The target is a DUF4936 domain-containing protein from Pandoraea, and the sequence used here may be just one domain of it.

Target sequence: MDCYVYYRVSGAHADAARLAVTQLFALTATRFGVVGRLQRRADASSNDIANDSATWMERYDDVGPAFVPALAQMATECGVAALADGGRHVECFVDIPSSPHPCA

Starting nanobody (VHH) sequence: EVQLVESGGGLVQPGGSLTLSCAASGFTVSSYVMAWYRQAPGKKRELVAYISFRGITYYMKSVKGRFTISRDNAKNSVYLQMNSLRAEDTAVYYCAALRDYKDQAYWGQGTLVTVSS

The site is mostly helical, taking in target residues from H13 to L27 and from T76 to L83, with loop residues at G79 and from A84 to G87. The nanobody sets CDR2 against both helical stretches and CDR3 against the second stretch and the loop beyond it. Numbering runs sequentially along each chain and follows no antibody scheme. All structures and binding effects here are inferred by computation, and none has been measured. Each round makes one edit to the best design so far, called the reference.

Round 1 makes I56F in CDR2, where the isoleucine rests against target Q23 and C78. The variant is expected to be a much stronger binder and becomes the reference. The phenylalanine has the same two partners, so its larger ring probably fills the space between them more completely.

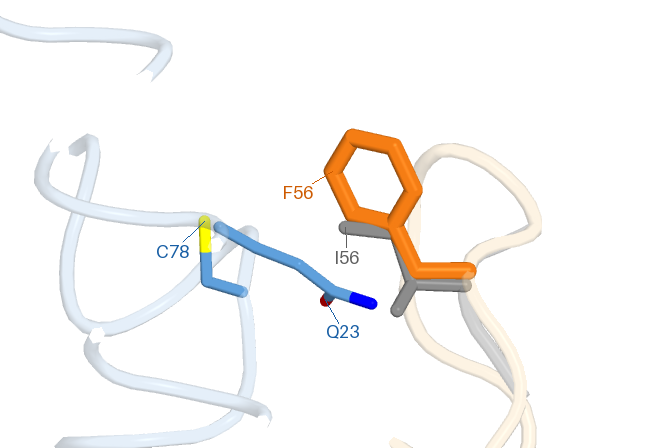
I56F beside target Q23 and C78, with the old side chain in gray, the new one in orange and target residues in blue. In every panel, a dashed line is a polar contact in that particular model; the text follows the consensus of the predictions, so the two can differ.

Round 2 tries D100M in CDR3, replacing an aspartate that only grazes target T76, A81 and A82. The edit is predicted to impair binding severely and is dropped. The variant cannot be placed on the target with confidence. Such light contacts do not explain so large a loss, though the aspartate may help hold CDR3 in shape.

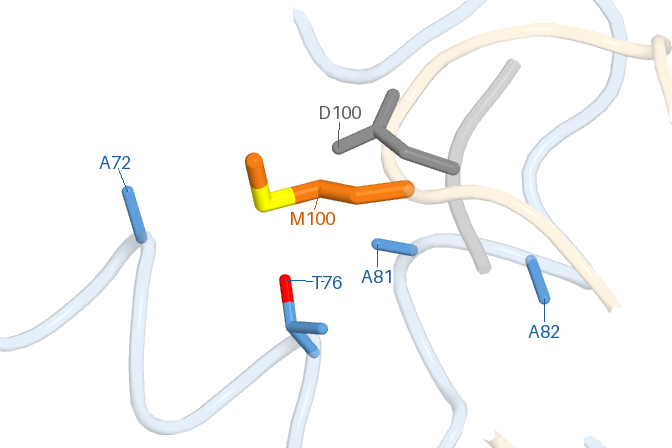
D100M with target A72, T76, A81 and A82.

In round 3 the edit is F53I. This CDR2 phenylalanine lies against target T76 and E77, and its backbone hydrogen-bonds to that of E77. The variant outperforms the reference in silico, so I53 is carried forward with F56. Isoleucine preserves those contacts, and the neighbouring binder R54 gains its own backbone hydrogen bond to E77. The smaller, branched side chain may let the loop settle closer to the helix.

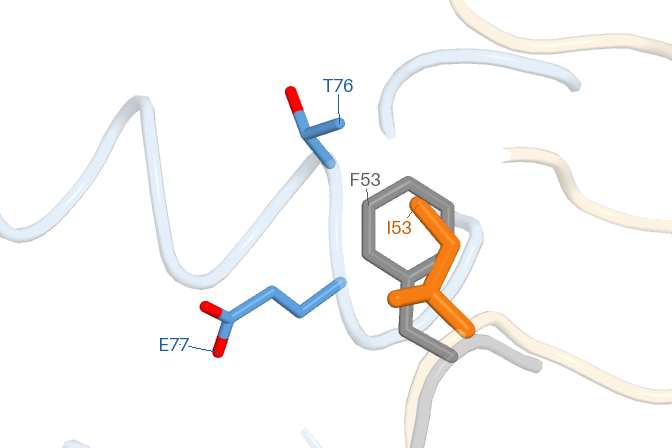
F53I next to target T76 and E77.

Round 4 tests Y101L in CDR3, where the tyrosine lies over target G86 and G87. The result is a poorer predicted binder, and the tyrosine stays. Leucine finds no lasting contact with the target. Glycines leave their backbone exposed, and a flat ring probably covers that surface better than a short, branched chain can.

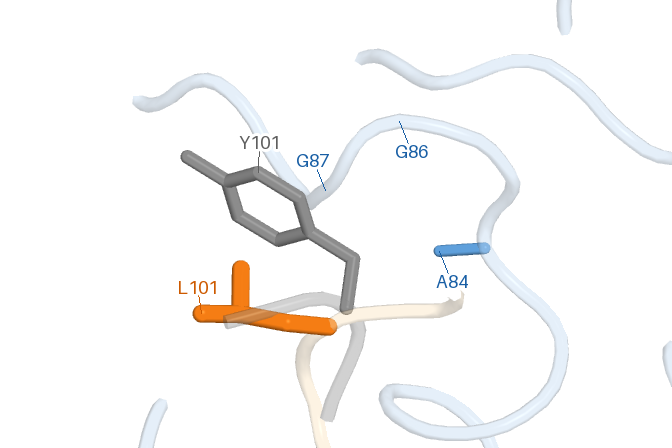
Y101L near target A84, G86 and G87.

Round 5 replaces the same ring on the target's glycine pair with a flexible chain, Y101M. This variant underperforms in silico and is set aside. Methionine only brushes target A81 and G87. Taken with the leucine result, this suggests that hydrophobicity alone cannot stand in for the tyrosine's shape and reach.

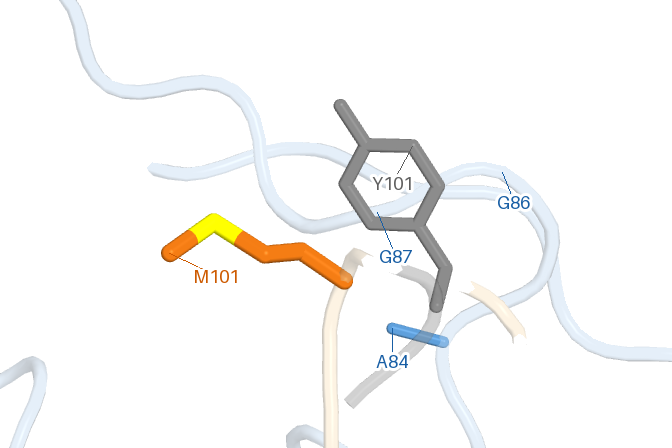
Y101M near target A84, G86 and G87.

Round 6 makes I53R, at the isoleucine that contacts target T76 and E77 and shares a backbone hydrogen bond with the latter. The variant is expected to be a much weaker binder, so I53 remains. No reliable bound arrangement emerges. An arginine might pair with a nearby glutamate, but this position seems to suit a compact nonpolar group better than a long, charged one.

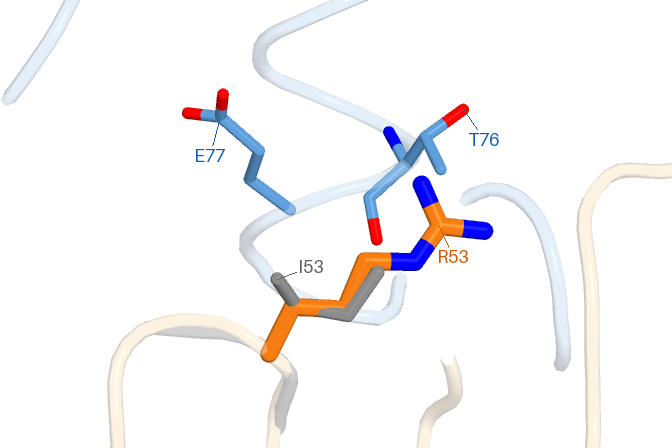
I53R laid onto the earlier design's pose, with target T76 and E77.

Round 7 brings F56K, at a ring whose main partner in the current reference is target Q23. It is predicted to impair binding greatly and is not kept. The modelled complex is too uncertain to read contacts from. Lysine probably gives up the ring's broad packing surface while putting a charge where it would be partly buried.

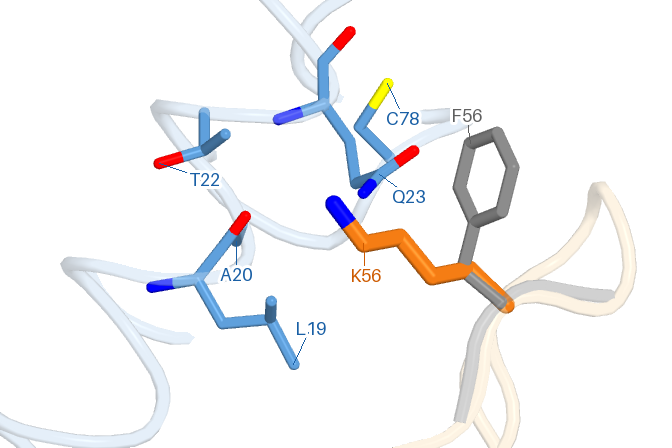
F56K laid onto the earlier design's pose, among target L19, A20, T22, Q23 and C78.

Round 8 exchanges that same ring against target Q23 for a neutral amide, F56Q. This is a far poorer predicted binder, and the reference stands. Again there is no trustworthy placement on the target. Since glutamine is uncharged, the simplest reading of all the variants here is that binder position 56 needs nonpolar bulk.

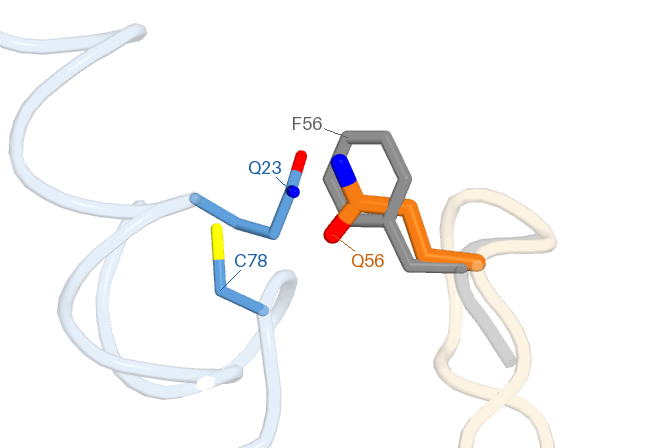
F56Q laid onto the earlier design's pose, beside target Q23 and C78.

Round 9 moves along CDR2 to T57W, where the threonine makes only glancing contact with target L19. Predicted binding is essentially unchanged, and the edit is not adopted. Tryptophan is just as marginal against L19, which suggests that this side chain points largely away from the interface.

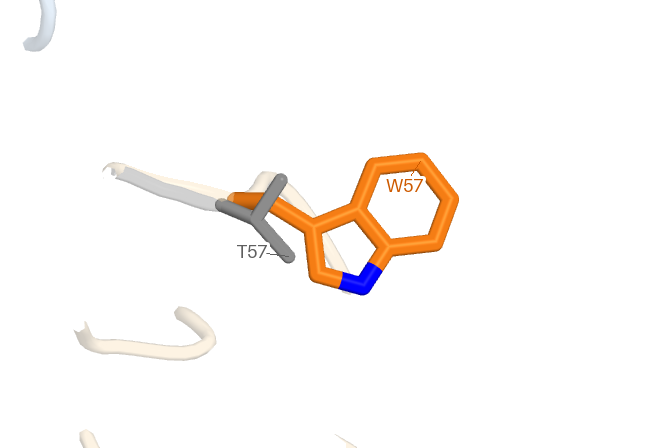
T57W, with no target residue close enough to be drawn.

In round 10 the edit is Y50L, at a CDR2 tyrosine that leans on target A16. The variant performs about as well as the reference in silico, and Y50 is retained. Leucine meets target L83 instead. Elsewhere, binder D100 picks up target A81, while binder R54 loses the salt bridge it makes to target E77 in the reference. These gains and losses may roughly cancel.

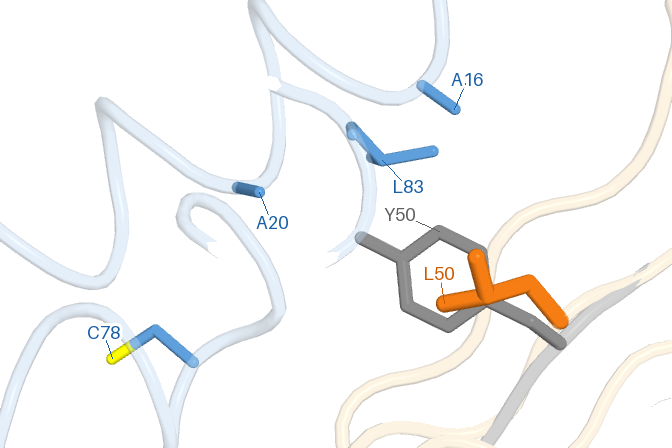
Y50L among target A16, A20, C78 and L83.

Round 11 tries Y50G, removing the side chain that touches target A16. The variant underperforms by a wide margin in silico and is discarded. Its position on the target is unresolved. Because leucine is tolerated, the likely need is for some bulk, whether to fill space or to steady the start of CDR2, which glycine would make more flexible.

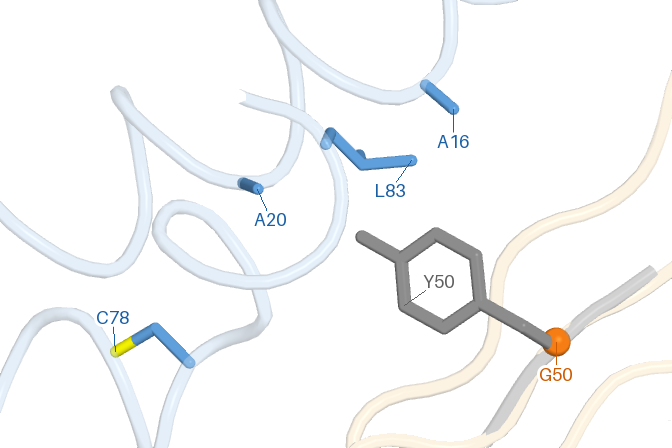
Y50G laid onto the earlier design's pose, with target A16, A20, C78 and L83.

Round 12 makes Y58M in CDR2, where the tyrosine spans target D15, A16 and L19. The edit is predicted to impair binding sharply, so the tyrosine stays. Methionine holds A16 and L19 but loses D15. Binder Y50 gains a hydrogen bond to the backbone of target A16, while binder S52 loses its bond to the backbone of target E77. The change may therefore disturb how the whole loop sits.

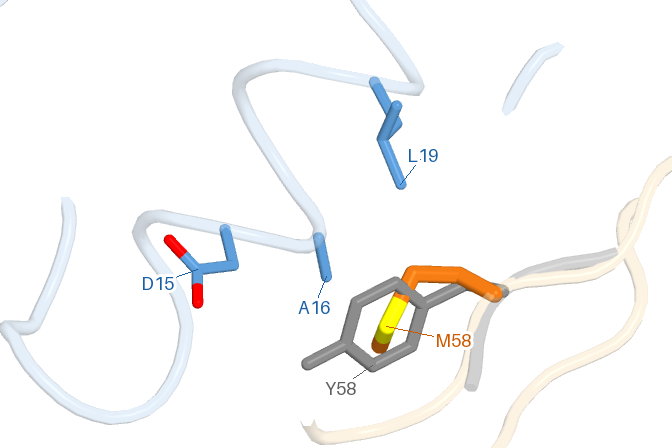
Y58M against target D15, A16 and L19.

Round 13 tests R54I. This CDR2 arginine contacts target L27 and E77, making both a salt bridge and a backbone hydrogen bond with E77, and it lies near the positively charged target R31. The edit is predicted to improve binding and joins F56 and I53 in the reference. Isoleucine keeps the packing and the backbone bond, although the salt bridge goes and binder Y50 leaves target A16. Relief of the repulsion from R31, with a nonpolar partner for L27, probably outweighs those losses.

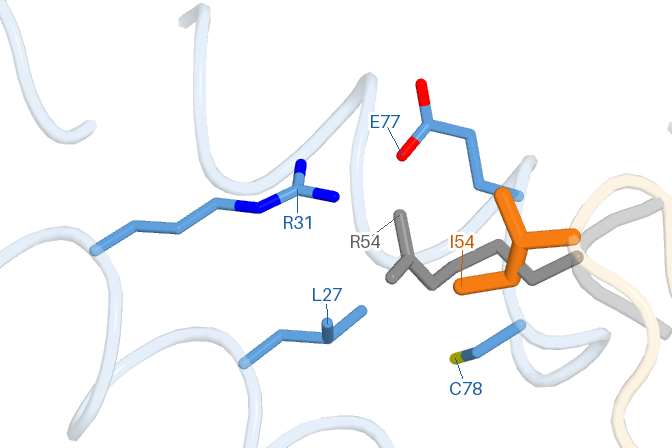
R54I with target L27, R31, E77 and C78.

Round 14 returns to the tyrosine lying across target D15, A16 and L19, this time with Y58L. The variant is expected to be a weaker binder and is not carried forward. Leucine touches target A16, L19 and A20, and binder Y50 gains a hydrogen bond to the backbone of target C78. These additions apparently do not make up for losing the ring and its reach to D15.

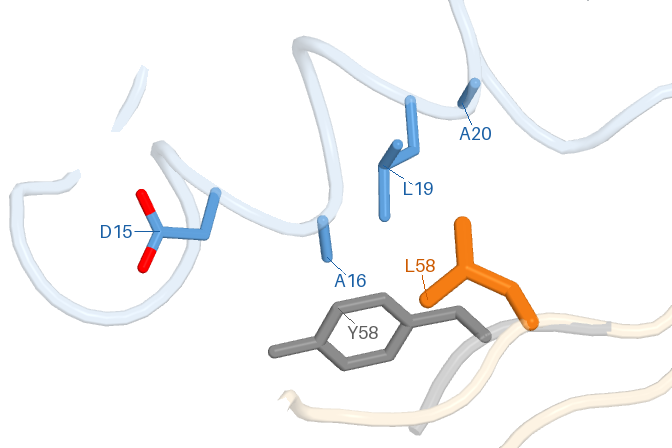
Y58L against target D15, A16, L19 and A20.

Round 15 makes I54L, where the isoleucine sits against target L27 and E77 and bonds to the E77 backbone. The two designs are about level in silico, and I54 stays. Leucine reproduces the same contacts, so the exact branching seems to matter little here.

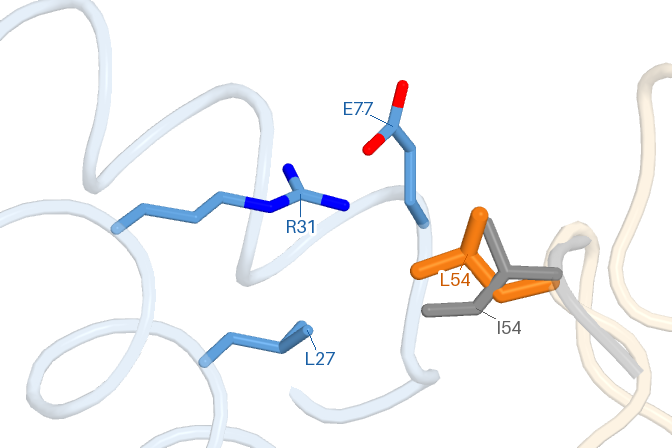
I54L beside target L27, R31 and E77.

Round 16 tries Y58N, putting a small polar group in place of the ring that covers target D15, A16 and L19. The variant is a poorer predicted binder, leaving the reference as it is. Asparagine retains only L19, while binder Y50 again bonds to the backbone of target C78. All three replacements at this position lose D15, which suggests that the tyrosine's span along the helix matters.

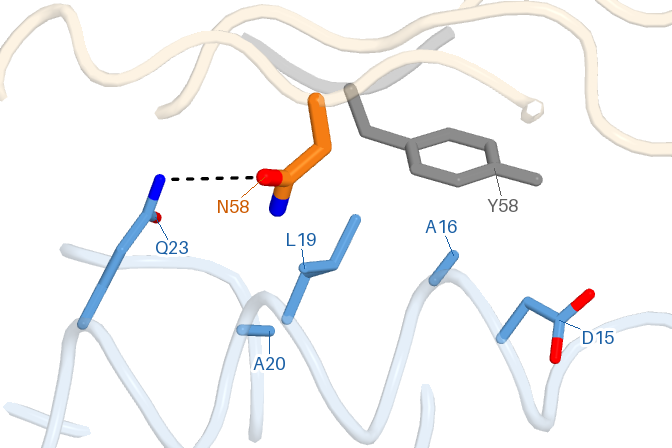
Y58N with target D15, A16, L19, A20 and Q23.

In round 17 the edit is I54F, at the isoleucine that meets target L27 and E77 and hydrogen-bonds to the E77 backbone. The variant is expected to be a far weaker binder and is rejected. The ring still touches both residues, but neither it nor binder S52 bonds to the E77 backbone any longer. In CDR3, L98 gains contact with target A82 while R99 loses its backbone bond to that residue. The ring is probably too bulky and shifts the nanobody out of register.

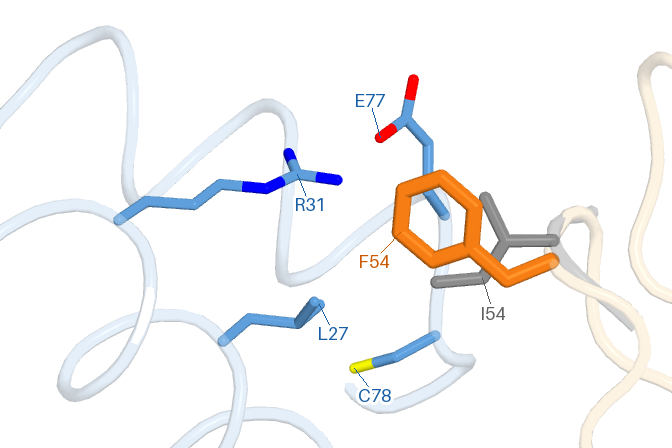
I54F among target L27, R31, E77 and C78.

The best design overall is the reference from round 13, carrying F53I, R54I and I56F. It is a far better predicted binder than the start, and its interface is modelled with confidence.

Final sequence: EVQLVESGGGLVQPGGSLTLSCAASGFTVSSYVMAWYRQAPGKKRELVAYISIIGFTYYMKSVKGRFTISRDNAKNSVYLQMNSLRAEDTAVYYCAALRDYKDQAYWGQGTLVTVSS

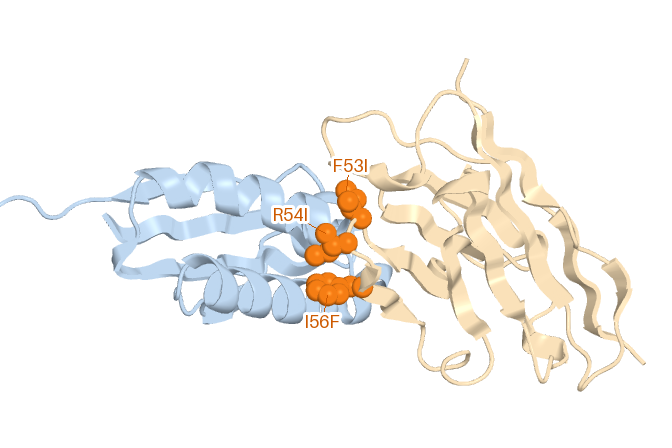
The whole final complex, with the target in pale blue, the binder in pale orange and the side chains changed by F53I, R54I and I56F as orange spheres.

For this target, the predictions favor a largely nonpolar CDR2 in which S52 and the backbones of positions 53 and 54 hydrogen-bond to the backbone of target E77. Binder position 53 does best with compact isoleucine, and position 54 with isoleucine or leucine against target L27. Aromatic rings are preferred at binder F56, against target Q23 and C78; at binder Y58, across target D15, A16 and L19; and at binder Y101, over the target's D85 to G87 loop. In the final model, framework Y37 and L47 also hold target H13, and binder R99 engages target T76 and A82, though no edit tests these contacts.

Within the binder, position 50 accepts tyrosine or leucine, and position 57 tolerates tryptophan without benefit. The predictions argue against a positive charge at 53, 54 or 56, a polar side chain at 56, phenylalanine at 54, glycine at 50 and loss of the tyrosine at 58 or 101. They also favor keeping D100 over methionine, even though it makes little contact with the target.